User: Here is the target, a methyltransferase type 11 domain-containing protein from unclassified Theionarchaea: MTRPAVCNFLAYLEGIDITHLEKNVLECGVGGRYPPLALFYERGHKTYGIDIADDRIVLANAFSREHDMNLNIIRGDMRDIPFDNESFSFVYECDSMCHLTKKDTNVTIKEMTRVLKKGGYLSVGFFLLDNWPLDGEERNAGEFWIHYGGRDVVHSYFTDDEPEQYFADLEIVWKEKRTILYRDAIAQISQKDWIEWYDDTWTRYSREEWINLYNERLLRYRQSSLQYIAQKPI

And here is the starting minibinder, 77 residues long: MKKFRIEINIYFDEDDRAIEVIAYDEDGNELIDLELDPDAEVDYIDEILQEIKVPEGQEDVFMNVLKDYVKNIPNFF

Structure prediction before any mutation:
Amino acid sequence: MTRPAVCNFLAYLEGIDITHLEKNVLECGVGGRYPPLALFYERGHKTYGIDIADDRIVLANAFSREHDMNLNIIRGDMRDIPFDNESFSFVYECDSMCHLTKKDTNVTIKEMTRVLKKGGYLSVGFFLLDNWPLDGEERNAGEFWIHYGGRDVVHSYFTDDEPEQYFADLEIVWKEKRTILYRDAIAQISQKDWIEWYDDTWTRYSREEWINLYNERLLRYRQSSLQYIAQKPI
Amino acid sequence: MKKFRIEINIYFDEDDRAIEVIAYDEDGNELIDLELDPDAEVDYIDEILQEIKVPEGQEDVFMNVLKDYVKNIPNFF
């Protein structure tokens, strides 16, 4: 395994002329052992990161110390970003907004847009309703709630064009849909582990229905997501 | 400003690994339908792009994104 955490945003930016933009970047939801923000740091950006989870921040700071990188990671809520208007040329999140309701997703994108400089670029991702399986209890359209670690956690899933509404103040320059089938990994799941997965978390199927779906796992299983890159007008 | 949808399908089975890239315009018309060999050298992406119609002004973006997927295919498996 040779690739650090994937950030298609960098690949896009390297294909356009950004020499007129200050090299500074904010990652929302930066916490974890291997922050993608490090890739921006290696490209000479002044980096900033926020996360709401203290234990995730501790992991990211351990990485920062281990690699002698000044990533500037602080505690912050992406729904109320603790930076001034138009502070960053680049603002992004990687797989962090999916734990917000759709209402809070809208709030977050407005905040990311607020701290983004005019002419700067934003990158955000969304998980899609054509994912299978979709775990948990759907309490609002596309918002699935799973009881995990003593609390309810939301996973928000969108239709392919539904997130377009969030970009009214931006210009979408790249929209990417990824579908990954994981055929090898899914083929290797034993029937025992398949049934155990149901017993731990599942609420949408009867146990008998879930057991019968084992033979359809390769046909049905998919993980689909969107990534948008958008530019703030001058 | 041109906008399009990119579908990237990454799969692996006993006999085949592939990155399928399909691009659509805003109206849903298919612009690009490529299958990339994950074992191909990155330099071959230039040759592939010359053989298909990439939207004008987007050549470098497509180049970098496709090269990133090919270079880093092991991270998907």

Where do they meet?

Expert: The binder's first strand pairs with the target strand running from I172 to I180, while its second helix lies against target A11, Y12, G15 and W174. Every structure and binding effect described here is computed, not measured.

User: True or false: N to S at position 64 with Y to K at position 69 would cost the binder some binding.

Expert: False; it is predicted to gain binding. In the second helix, S64 hydrogen-bonds to the target backbone at A11, where N64 reaches E14. K69 gives up the tyrosine's packing, keeps a hydrogen bond to target N8 and forms a salt bridge with E176. That charge pairing may outweigh the nearby positive R178, though neither mutation is tested alone. This mutant becomes the current lead.

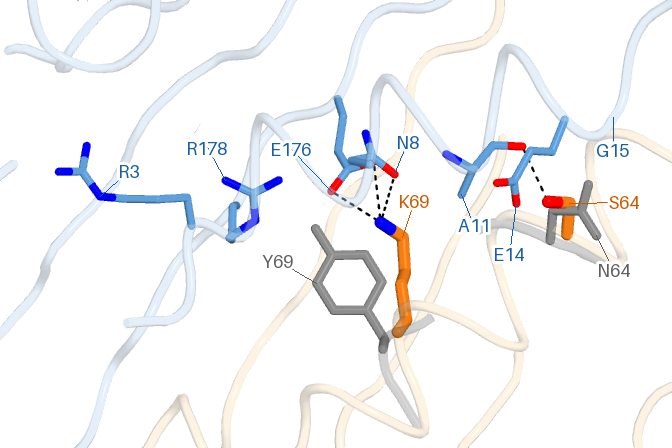
Positions 64 (N to S) and 69 (Y to K), old side chains gray and new orange, with target N8, A11, E14, E176 and R178 in blue. Here and below, any dashes link polar atoms that lie close in one sampled model; the text follows the consensus of the predictions, so the two can differ.

User: What is your verdict on V to L at position 61, N to F at 75 and F to M at 76: help, hindrance or neither?

Expert: A predicted help. L61 keeps valine's contacts with target Y12, G15, I16 and W174 and adds a backbone hydrogen bond to G15. F75 loses the asparagine's contact with target T2, and M76 rests on P4 instead of R178 and I180. Leucine may fill its hydrophobic patch better, but the credit cannot be divided. All three carry forward.

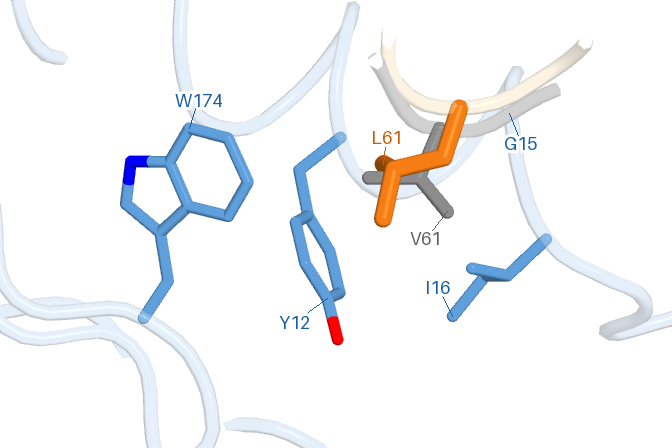
V to L at position 61, with target Y12, G15, I16 and W174.

User: True or false: E to D at position 7 with I to G at position 8 would boost affinity.

Expert: False; predicted affinity falls sharply, and no reliable bound arrangement emerges. In the current lead, E7 only grazes target K177, but I8 lies against E176 and pairs its backbone with K177 and T179. Glycine removes that side chain and probably loosens the strand.

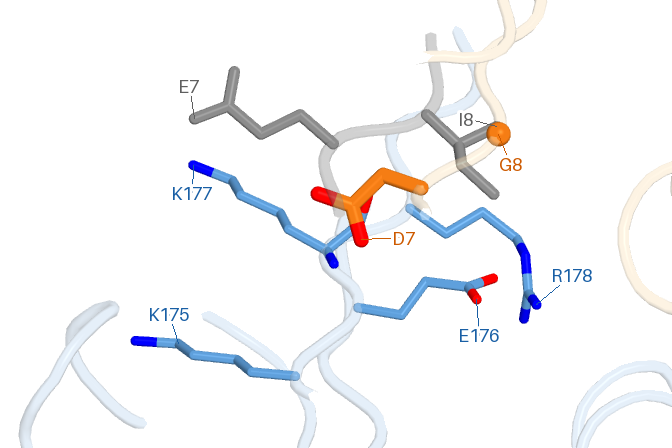
E to D at position 7 and I to G at 8, overlaid on the earlier pose beside target K175 to R178.

User: Would I to H at position 8, I to K at 10 and E to T at 14 cost binding?

Expert: Yes, heavily by prediction, with no convincing placement on the target. The binder's I8 and I10 cover target E176, R178 and I180, and its loop residue E14 has a backbone hydrogen bond with D184. Polar replacements may spoil the strand's packing, and lysine could repel R178.

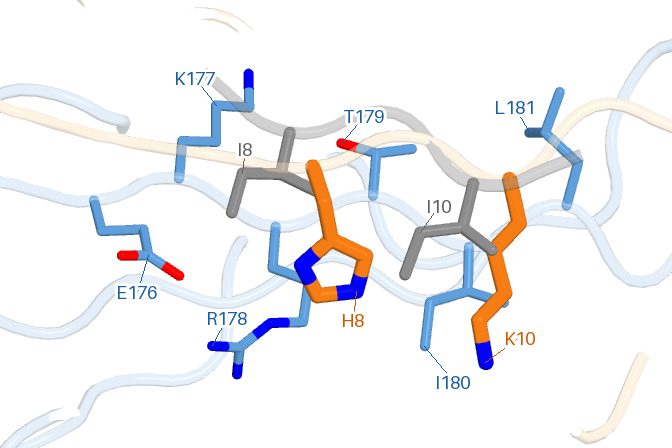
I to H at position 8 and I to K at 10, overlaid on the earlier pose beside target E176 to L181.

User: Your verdict on M to F at position 1 with F to L at position 4?

Expert: A large predicted hindrance. F1 loses methionine's contact with target V173. The original F4 leans on target W174 and pairs with the backbone of V173 and K175, whereas L4 merely brushes V173. The ring may help pin down this end of the strand.

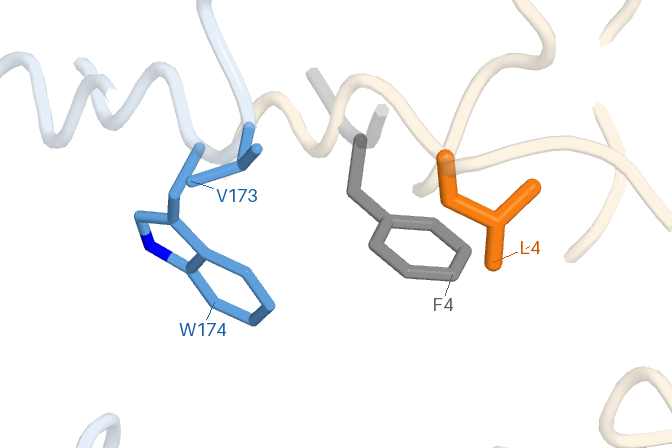
F to L at position 4, with target V173 and W174.

User: True or false: K to A at position 2 would boost affinity.

Expert: True, predicted affinity rises greatly. The binder's K2 hardly reaches target V173, while A2 settles against I172. Backbone hydrogen bonds also appear from binder K3 to target I172 and from binder I10 to target Y182, although K3 loses a salt bridge with E171. A small side chain seems to let the chains pair over a longer stretch. This is now the current lead.

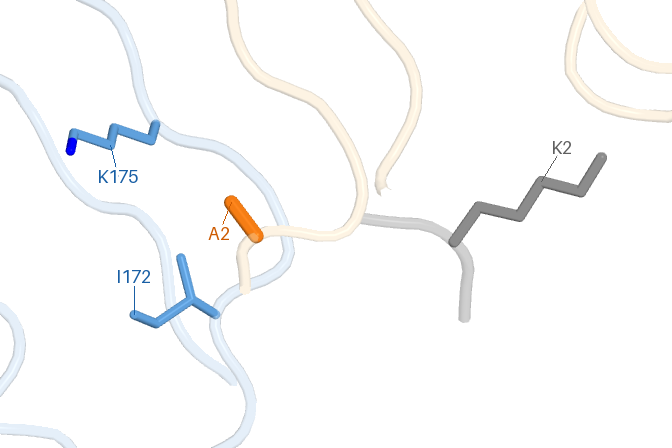
K to A at position 2, with the old binder overlaid on the new pose beside target I172 and K175.

User: Would F to S at position 4, N to H at 9 and F to Y at 75 cost binding?

Expert: Yes, binding is predicted to weaken. S4 loses the contact with target W174 and the backbone pairing, and the binder shifts, taking A2 off target I172. H9 meets target K177, and Y75 skims T2 and P4. Losing the ring at position 4 is again a plausible cause.

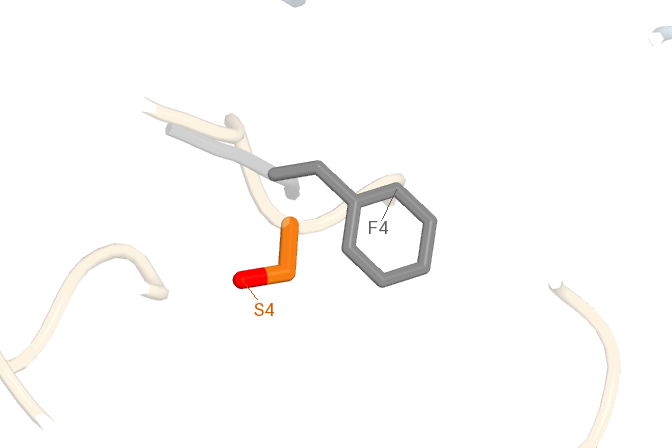
F to S at position 4, with the old binder overlaid on the new pose.

User: Help, hindrance or neither: L to I at position 61 with F to W at position 77?

Expert: A major hindrance in the model. I61 still touches target Y12 and W174 but lacks leucine's backbone bond to G15. At the binder's tail, F77 rests on target Y182 and bonds to the backbone of D184, while W77 scarcely reaches Y182. Either the branching of isoleucine, awkward in a helix, or the bulk of tryptophan could be responsible.

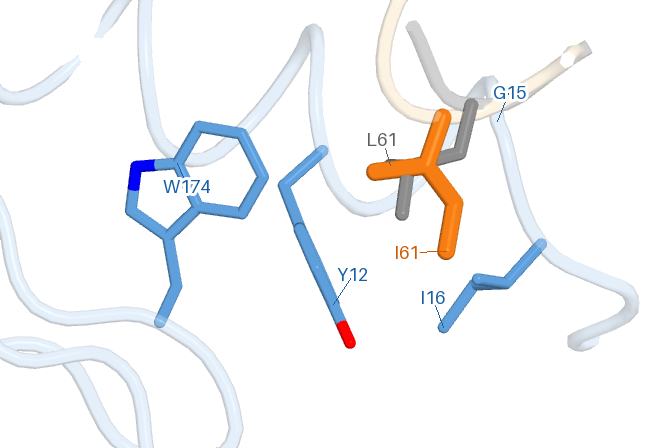
L to I at position 61, with target Y12, G15, I16 and W174.

User: Would I to L at position 8, Y to W at 11 and L to K at 61 boost affinity?

Expert: No; predicted affinity drops steeply, and the model finds no dependable pose. The current lead has I8 on target E176 and R178, Y11 on L181, and L61 on Y12 and W174. Leucine favors strands less than isoleucine, and lysine puts charge into a hydrophobic patch, so several causes are possible.

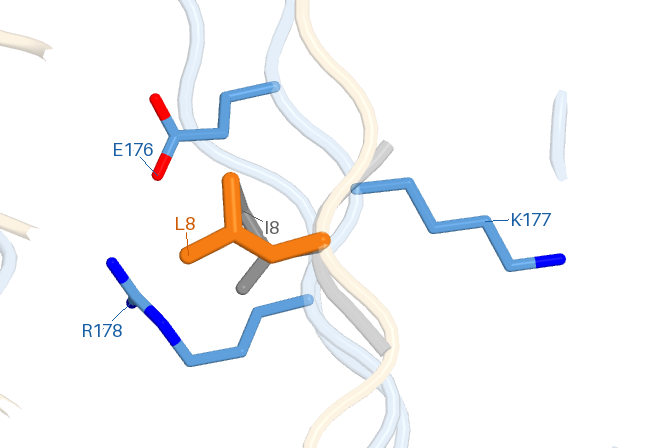
I to L at position 8, overlaid on the earlier pose beside target E176, K177 and R178.

User: True or false: F to L at position 62 would cost binding.

Expert: True, and the predicted loss is large. Both side chains touch target W174 from the second helix, so that contact alone does not explain it. Backbone bonds to target V173 and Y182 disappear while others form at D184, suggesting that the aromatic ring helps hold the binder in position.

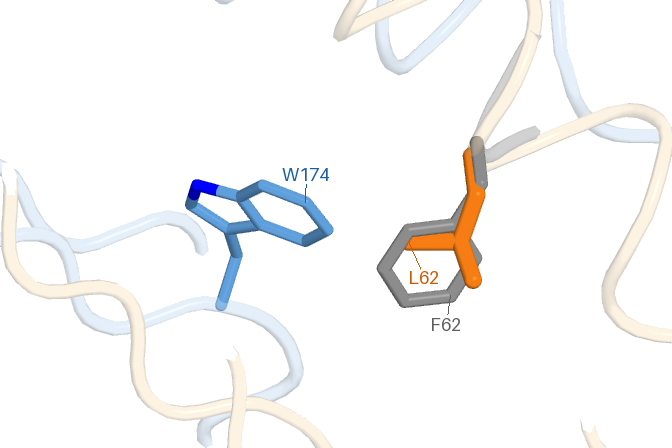
F to L at position 62, with target W174.

User: Your verdict on I to Y at position 10, F to Q at 12 and F to D at 75?

Expert: Neither help nor hindrance, by prediction. Y10 still covers target R178 and I180, though the backbone bond to Y182 goes. Q12 meets Y182 as phenylalanine does, and position 75 has no lasting target contact either way. With most strand packing preserved, the combination seems tolerated, but it is not carried forward.

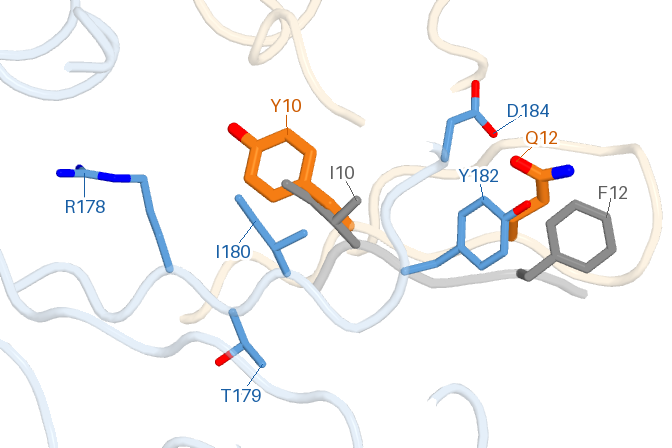
I to Y at position 10 and F to Q at 12, with target R178, I180 and Y182.

User: Would F to I at position 12 alone boost affinity?

Expert: No; predicted affinity stays about level. I12 keeps the contact with target Y182, adds I180 and pairs with the backbone of L181 and R183. Binder D13 gains a salt bridge to target R183, while binder R17 loses one to D184. The exchanges appear to cancel.

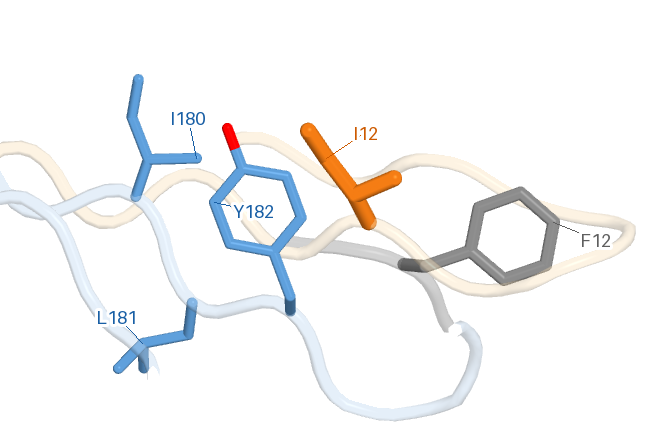
F to I at position 12, with target I180, L181 and Y182.

User: True or false: F to Y at position 75 would cost binding.

Expert: False; predicted binding is retained. Y75 reaches target T2, where F75 has no consistent partner, but this peripheral contact seems to add little. The current lead stays.

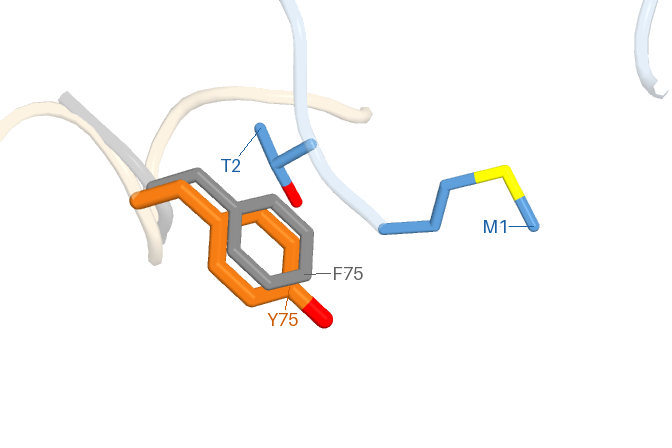
F to Y at position 75, with target M1 and T2.

User: Help, hindrance or neither: N to V at position 9 with N to A at position 72?

Expert: A predicted hindrance. Like asparagine, V9 only brushes the target strand, and A72 sits on target V6 where N72 grazes C7. These small differences do not explain the decline, though binder I10 and R17 both lose contacts with target Y182.

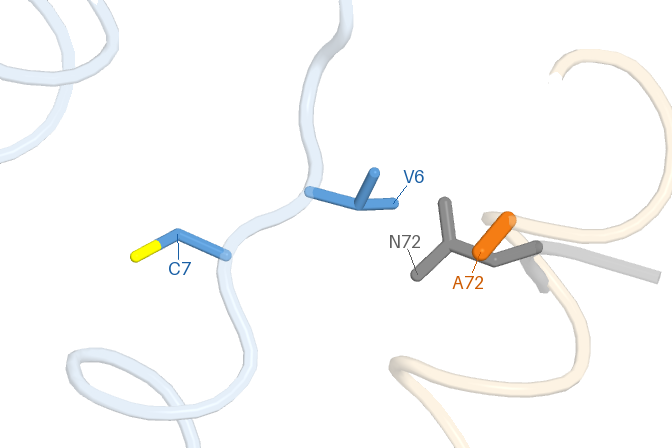
N to A at position 72, with target V6 and C7.

User: True or false: A to G at position 2 would boost affinity.

Expert: False; predicted affinity goes down. G2 loses the packing on target I172, and the backbone bonds to I172 and Y182 that come with alanine vanish. Since lysine also does worse, the position seems to suit a side chain that is small but still able to pack.

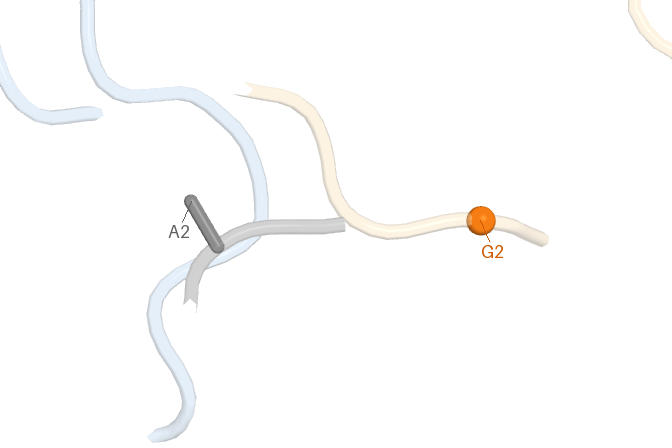
A to G at position 2, with the old binder overlaid on the new pose.

User: Which design is best overall, and what does this target want?

Expert: The best carries A2, L61, S64, K69, F75 and M76. It is predicted to bind far better than the start, with a confidently modelled interface: MAKFRIEINIYFDEDDRAIEVIAYDEDGNELIDLELDPDAEVDYIDEILQEIKVPEGQEDLFMSVLKDKVKNIPFMF

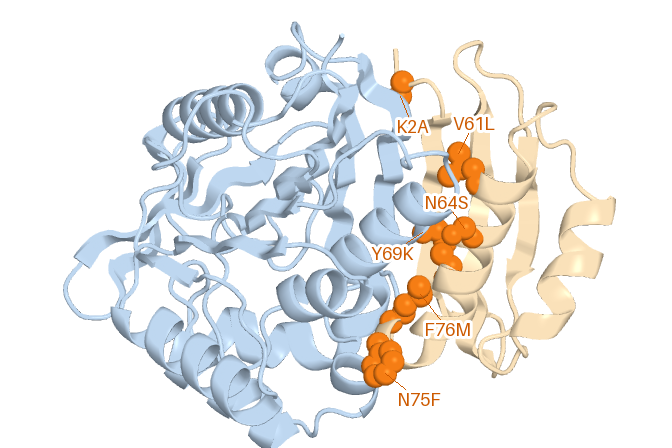
The final complex, with the target pale blue, the binder pale orange and the side chains that differ from the start as orange spheres.

The predictions favor extended backbone pairing along target I172 to Y182, with binder A2 on I172 and hydrophobic I6, I8 and I10 along the strand. Around target W174 they favor aromatic F4 and F62 with L61. Binder S64 and K69 supply polar contacts to target A11, N8 and E176, and F77 rests on Y182. Binder positions 12 and 75 look tolerant.

The clearest things to avoid are lysine or glycine at position 2 and leucine at 62. Every mutant replacing F4, I8, L61 or F77 also does worse in the predictions, though always alongside other mutations, so the case for keeping each is less direct.